# Shaping a nanobody against polyribonucleotide nucleotidyltransferase

The starting design is a 119-residue nanobody set against the helices and strands of polyribonucleotide nucleotidyltransferase, or possibly one domain of it. Every structure and binding outcome here is computed rather than measured.

Target sequence: MKLKTESIMNIVKTHGKVVLKMDRASGFFQLTITRVKTGYAVGEHPGGRIRRMTESDAYAMIDEMSMFIEKWG

Starting nanobody: QVKLQESGGGLVQPGESLTLSCAVSVRDIRFPLMGWYRQAPGKQREMVASIGRSGFALYLDSVKGRFTVSRDNTKNTVKLQMNSLKPEDTAIYYCNAGYEEGDGEYEYWGQGTQVTVSS

Computed backbone of the complex, before any changes:
């Protein structure tokens, strides 16, 4: 498991929210991960799509997208 | 030794559909991230769609609702379904696959396939 992924998940578990800034290729993408009662909510910016997922799915998503994630907090 | 091979490009009229496919030469590497980029003459290459092993996908905003990326992890293939094509979608489309190992990032690119949408 990557230290980057653990860092990101620790922030959302501790603070309830993390923002991921993804600046690859043609522009800025932002994902916001929020802890909710039944798991996690992931919002896309731009576009505004919101998806619900389990903790294990959130770990997998962050790890898979790791190359795109430049900053988080 | 990793090679990516695109297929499915062509010339179509506005509103028509195309399916791009990309085959990866190795089956024992499960890329965490695969996807499609495009480059039109005189423009920078841009990410069109990316998809993780779990099926989580991101799209360029201008193609959302029209394009769908999918992958078959067993065959190590990625596809791009392009519906409602517009002249603005005209570009060379490149398959991409990547992973991180240690502190390194590794990316592999196909040779590209031309998509032309006539005006």
């Amino acid at each position: 498991m990557k230290l980057k992924t653990e860092s990101i998940m620790n922030i959302v578990k501790t603070h309830g929210k993390v923002v991921l800034k993804m600046d690859r290729a043609s522009g800025f993408f932002q994902l916001t991960i929020t802890r909710v009662k039944t798991g996690y909510a992931v919002g896309e910016h731009p576009g505004g799509r919101i998806r619900r997922m389990t903790e294990s799915d959130a770990y997998a998503m962050i790890d898979e997208m790791s190359m795109f994630i430049e900053k988080w907090g | 030794q990793v090679k990516l091979q695109e297929s499915g490009g062509g010339l179509v009229q506005p509103g028509e559909s195309l399916t791009l496919s990309c085959a990866v030469s190795v089956r024992d590497i499960r890329f965490p991230l695969m996807g499609w980029y495009r480059q039109a003459p005189g423009k920078q290459r841009e990410m069109v769609a990316s998809i993780g092993r779990s099926g989580f996908a991101l799209y360029l905003d201008s193609v959302k609702g029209r394009f769908t990326v999918s992958r078959d992890n067993t065959k190590n293939t990625v596809k791009l379904q392009m519906n409602s094509l517009k002249p603005e979608d005209t570009a060379i489309y490149y398959c991409n696959a990547g992973y991180e190992e240690g502190d390194g990032e590794y990316e592999y690119w196909g040779q590209g396939t031309q998509v032309t949408v006539s005006s």

Numbering runs sequentially along each chain, not by an antibody scheme. The nanobody's CDR1 rests on the target's helical E64, M65 and F68, while CDR2 spans that helix and the neighboring strands. CDR3 reaches the target's S66, M67 and R24, and framework residues touch its R24, F29 and E44. Each step changes the baseline, the best design so far.

## CDR1 and CDR2 along the helix

We begin with L to I at position 33 in CDR1, where leucine packs against the target's M65 and F68. Predicted affinity declines. The variant has no reliable pose, so the contacts cannot say why.

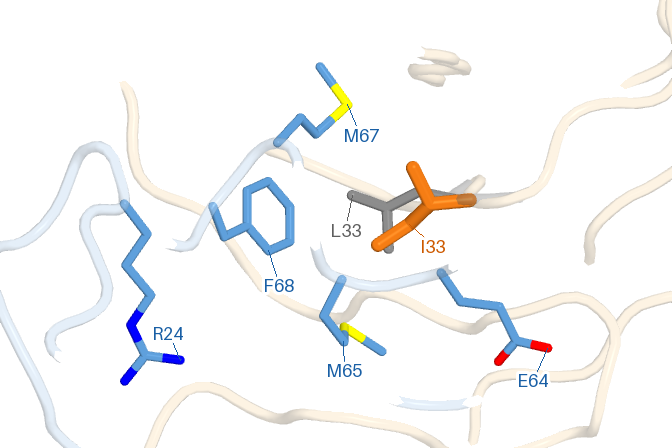
L to I at position 33 near target M65 and F68, with the old side chain gray, the new one orange and target residues blue. Here and below, any dashes link polar atoms that lie close in one sampled model; some don't hold up in repeat predictions, and the text doesn't count them.

The next step pairs S to N at position 54 in CDR2 with G to V at position 98 in CDR3. The serine hydrogen-bonds to the target's E64 through both backbone and side chain, and the glycine grazes its M67. In this variant, modelled recognition is poorer. No dependable pose emerges, and neither change can be blamed alone.

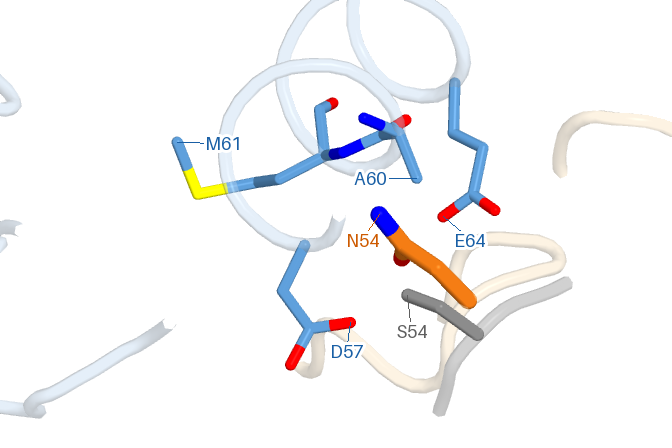
S to N at position 54, laid onto the earlier pose, near target M61 and E64.

Then comes F to M at position 56, a CDR2 residue nestled among the target's R51, M53, M61 and M65. What this does, basically, is reduce predicted binding. The pose is uncertain, but a flexible chain may fill this mostly greasy pocket less well than a flat ring.

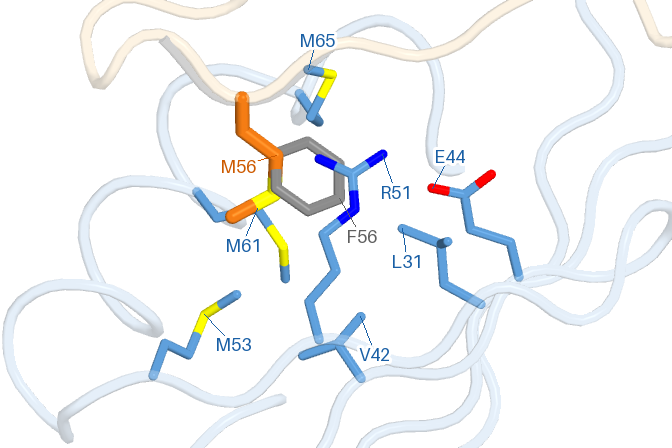
F to M at position 56, laid onto the earlier pose, among target R51, M53, M61 and M65.

F to P at position 56 alters the same pocket contact, together with L to E at position 58, whose leucine touches the target's E44 and M65. Computed affinity falls, with no convincing pose. Losing the ring could hurt, as could placing an acid beside the target's E44.

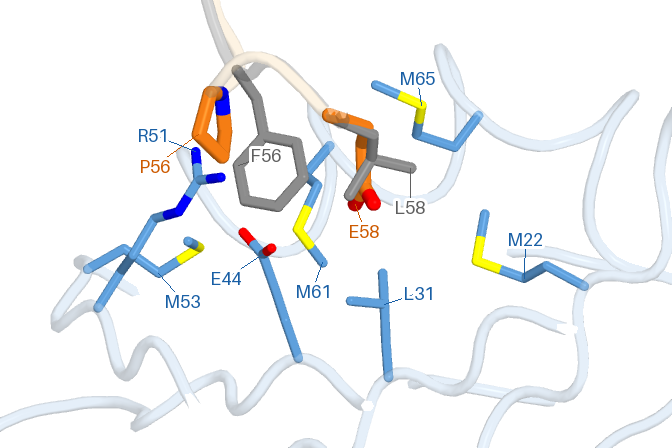
F to P at position 56 and L to E at position 58, laid onto the earlier pose, near target E44, M53 and M65.

## The charged residues around the helix

E to Q at position 107 changes a CDR3 glutamate that forms a salt bridge with the target's R24 and lies against its M67. The variant is predicted to recognize the target less well, and its placement is unresolved. Glutamine keeps the shape without the charge, suggesting that the charge matters.

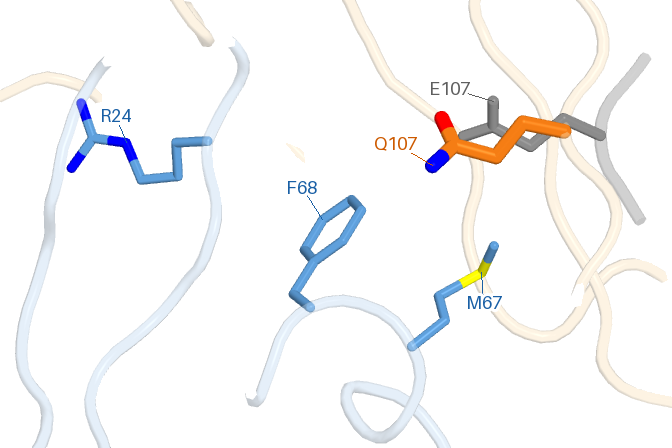
E to Q at position 107, near target R24, M67 and F68.

In CDR1, P to K at position 32 replaces a proline resting on the target's E64. This boosts predicted binding greatly, and K32 joins the baseline. The lysine packs against the target's D63 and E64 and forms a salt bridge with D63, so a positive charge seems to suit this acidic stretch. Nearby contacts shift too, with the nanobody's E107 trading the target's M67 for F68.

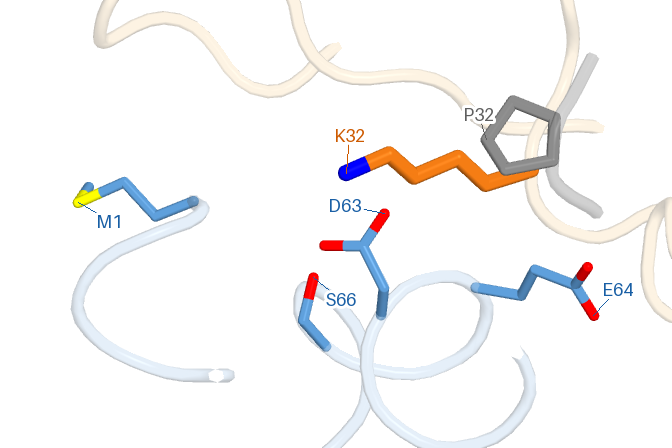
P to K at position 32, beside target D63 and E64.

Next door is L to S at position 33, where leucine now touches only the target's F68. Expected affinity drops. Serine still reaches that ring but offers little nonpolar surface. The nanobody's E100 also loses the target's M67 and sits near the like-charged D63, which may add to the cost.

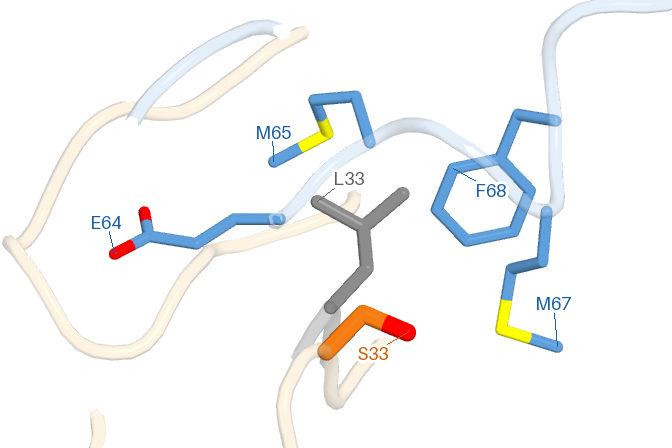
L to S at position 33, near target M65 and F68.

## The CDR2 turn and the CDR3 edge

S to P at position 54 swaps out the serine with two hydrogen bonds to the target's E64. Modelled recognition is far poorer, and no trustworthy pose is found. Proline has neither a backbone NH nor a hydroxyl, so it probably forfeits both bonds.

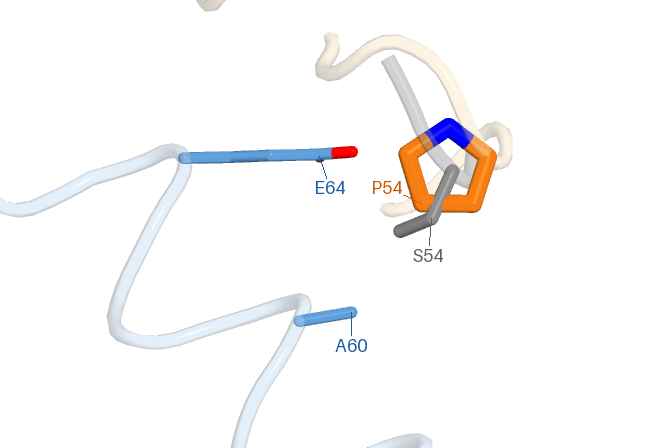
S to P at position 54, near target A60 and E64.

G to M at position 52 adds a side chain where CDR2 only brushes the target's E64. The change sharply reduces predicted binding. Without a settled pose the cause is a guess, but the loop may need glycine's small size or backbone freedom.

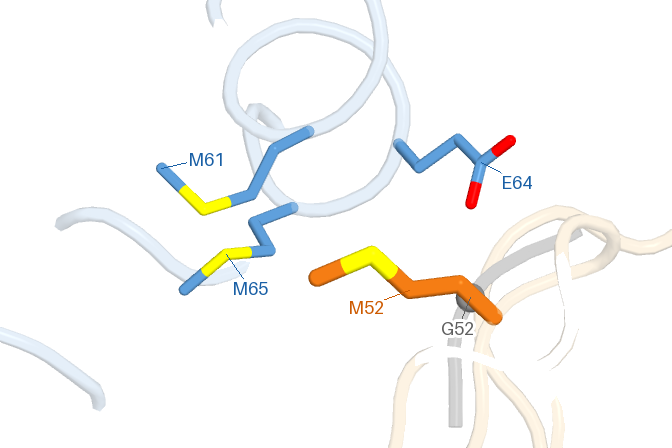
G to M at position 52, near target M61, E64 and M65.

E to Y at position 107 replaces the glutamate that pairs with the target's R24 and now touches its F68. Computed affinity declines steeply. Tyrosine packs against both, but the salt bridge is gone, along with the nanobody's Y37 hydrogen bond to R24 and its K32 packing on the helix. Bulk apparently cannot substitute for charge here.

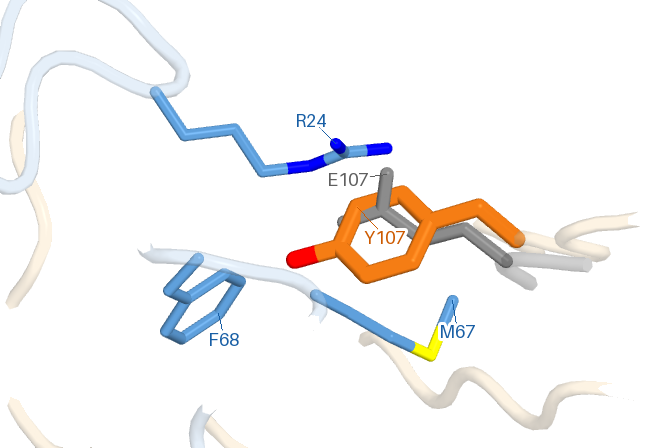
E to Y at position 107, near target R24 and F68.

## The hydrophobic center

L to V at position 33 shortens the side chain facing the target's F68. In this variant, predicted recognition is better, and V33 is carried forward. Valine touches the target's M65 as well as F68, while the nanobody's S50 regains F68 and its M47 reaches R24. A compact nonpolar group may let the surfaces settle together: serine is perhaps too polar, and isoleucine, tried on the starting design, too large.

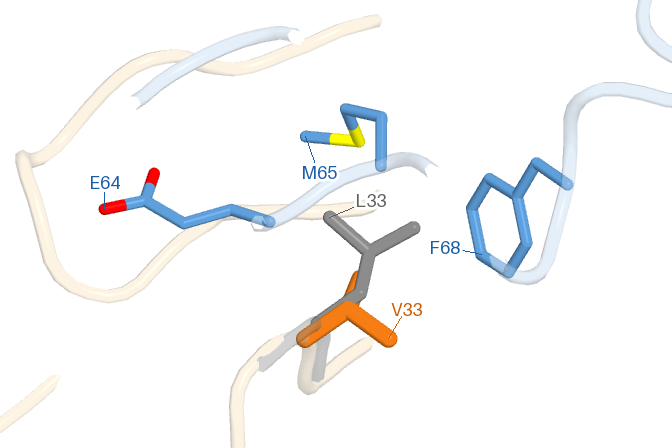
L to V at position 33, near target M65 and F68.

F to R at position 56 changes the ring now surrounded by the target's L31, R51, M53, M61 and M65. The effect is a large loss of predicted binding, with no credible pose. A positive charge is probably unwelcome among these methionines and beside the target's own arginine.

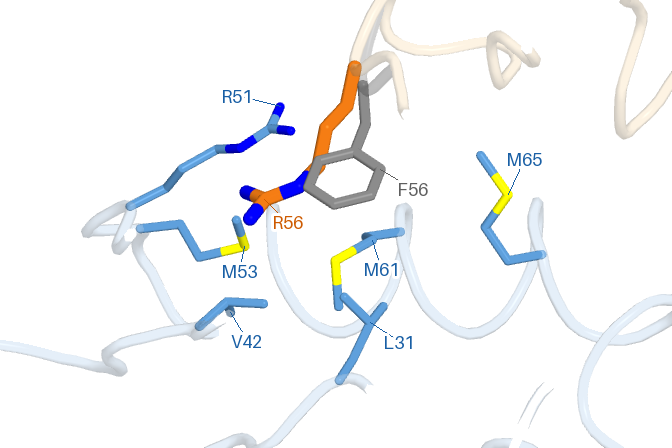
F to R at position 56, laid onto the earlier pose, among target L31, R51, M53, M61 and M65.

## Around the target's arginines

E to D at position 107 shortens the acid paired with the target's R24. Modelled affinity goes down. Aspartate makes no lasting contact with the target, so this position seems to need glutamate's reach as well as its charge.

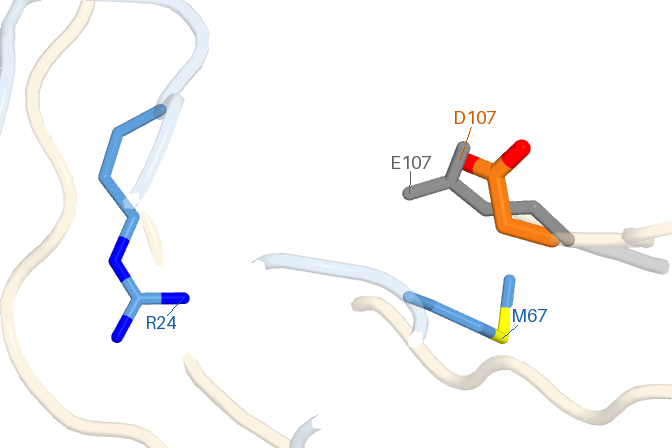
E to D at position 107, near target R24 and M67.

The following step combines A to D at position 57 in CDR2 with E to K at position 105 in CDR3. The alanine's backbone hydrogen-bonds to the target's R51, and the glutamate lies against its M67. Predicted recognition improves, and both changes enter the baseline.

The new aspartate keeps the backbone bond and adds a salt bridge to R51, while the nanobody's F56 gains the target's V42. The lysine lands near the target's like-charged K4. The salt bridge is the more obvious explanation, but neither change is tested alone.

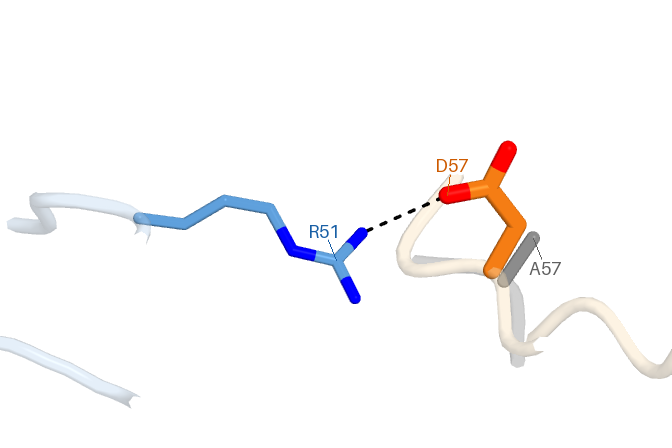
A to D at position 57, beside target R51.

## CDR2 across helix and strands

R to H at position 53 arrives with Y to M at position 99. The CDR2 arginine bonds to the target's E64 through its backbone, and the CDR3 tyrosine only skims M67. Together they leave predicted binding about as it was, so the baseline stands. Histidine makes only glancing contact with E64 and methionine has no stable partner, suggesting that neither original side chain is essential.

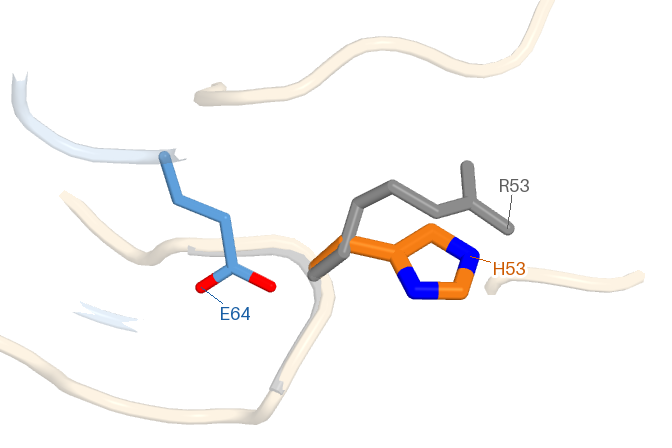
R to H at position 53, near target E64.

F to L at position 56 replaces the ring contacting the target's L31, V42, R51, M53, M61 and M65. Expected affinity falls a long way. Leucine retains only M61. As with methionine, being hydrophobic is evidently not enough, and the pocket seems to need the ring's breadth.

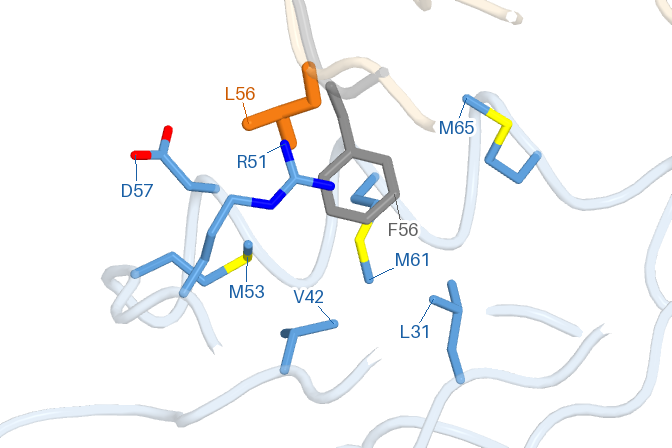
F to L at position 56, among target L31, V42, R51, M53, M61 and M65.

S to T at position 50 adds a methyl group to a CDR2 residue touching the target's F68. Modelled recognition is intact but no better, and serine stays. Threonine keeps the same contact, so there appears to be room for a small addition.

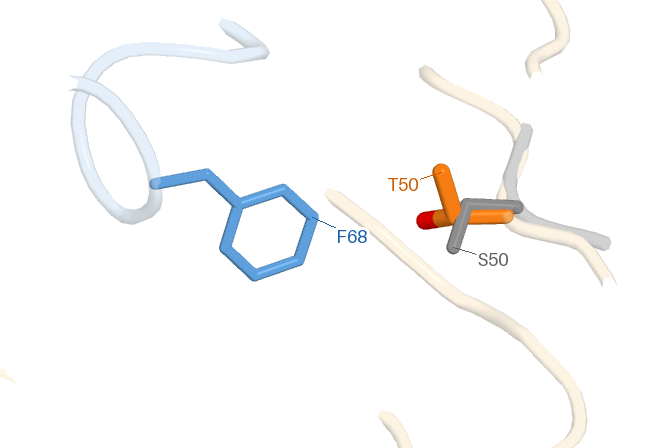
S to T at position 50, beside target F68.

S to K at position 50 is paired with D to A at position 57, changing the residues that touch the target's F68 and form the salt bridge with its R51. The pair cuts predicted binding heavily. Lysine still meets F68 and alanine keeps the backbone bond, but the salt bridge disappears, as do framework hydrogen bonds to the target's R24 and S26. The missing acid, the long charged lysine or both could be responsible.

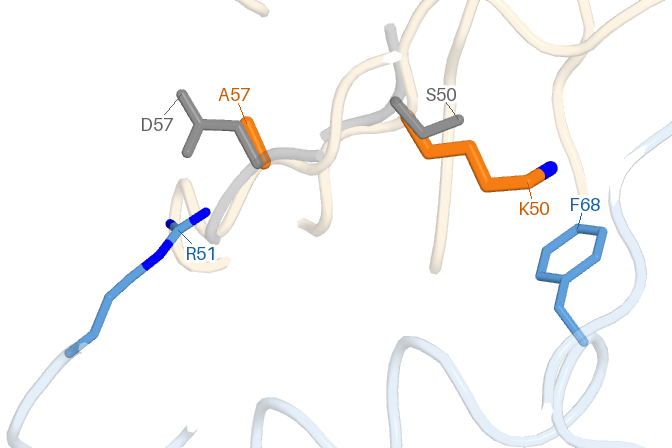
S to K at position 50 and D to A at position 57, near target F68 and R51.

S to V at position 54 revisits the serine doubly bonded to the target's E64. Computed affinity declines. Valine preserves only the backbone bond, and the nanobody's E107 loses its salt bridge to the target's R24. The hydroxyl probably helps hold the interface in register.

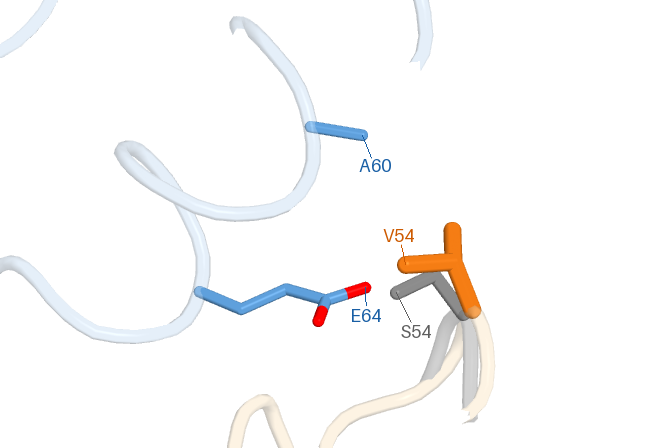
S to V at position 54, near target A60 and E64.

## The whole interface

The best design carries P to K at position 32, L to V at position 33, A to D at position 57 and E to K at position 105. It is predicted to bind far better than the start, with a confidently modelled interface.

Final nanobody: QVKLQESGGGLVQPGESLTLSCAVSVRDIRFKVMGWYRQAPGKQREMVASIGRSGFDLYLDSVKGRFTVSRDNTKNTVKLQMNSLKPEDTAIYYCNAGYEEGDGKYEYWGQGTQVTVSS

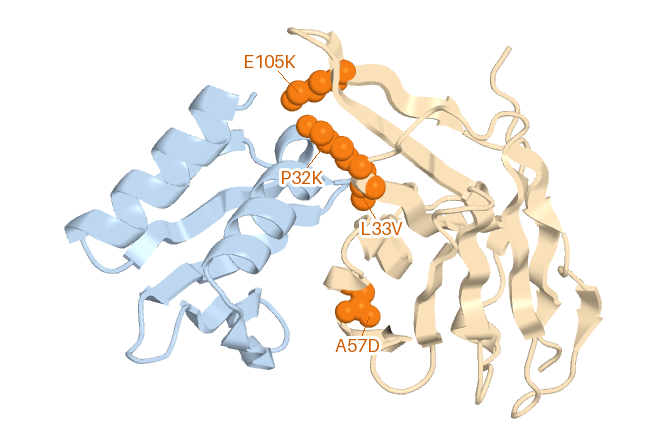
The final complex, with the target pale blue, the nanobody pale orange and side chains that differ from the start as orange spheres.

The predictions favor a hydrophobic center ringed by matched polar contacts. Keep the binder's F56 in the pocket around the target's M53, M61 and M65, and a compact valine at position 33 against its F68. Around them, the models favor lysine at position 32 for the target's D63, serine at position 54 for its E64, and glutamate at position 107 for its R24. Aspartate at position 57 appears to suit the target's R51, though that evidence comes only from paired changes.

Position 50 accepts serine or threonine, and positions 53 and 99 show some tolerance. The predictions argue against losing the ring at position 56, putting a bulky residue at position 52, removing the hydroxyl at position 54, or shortening or neutralizing the acid at position 107.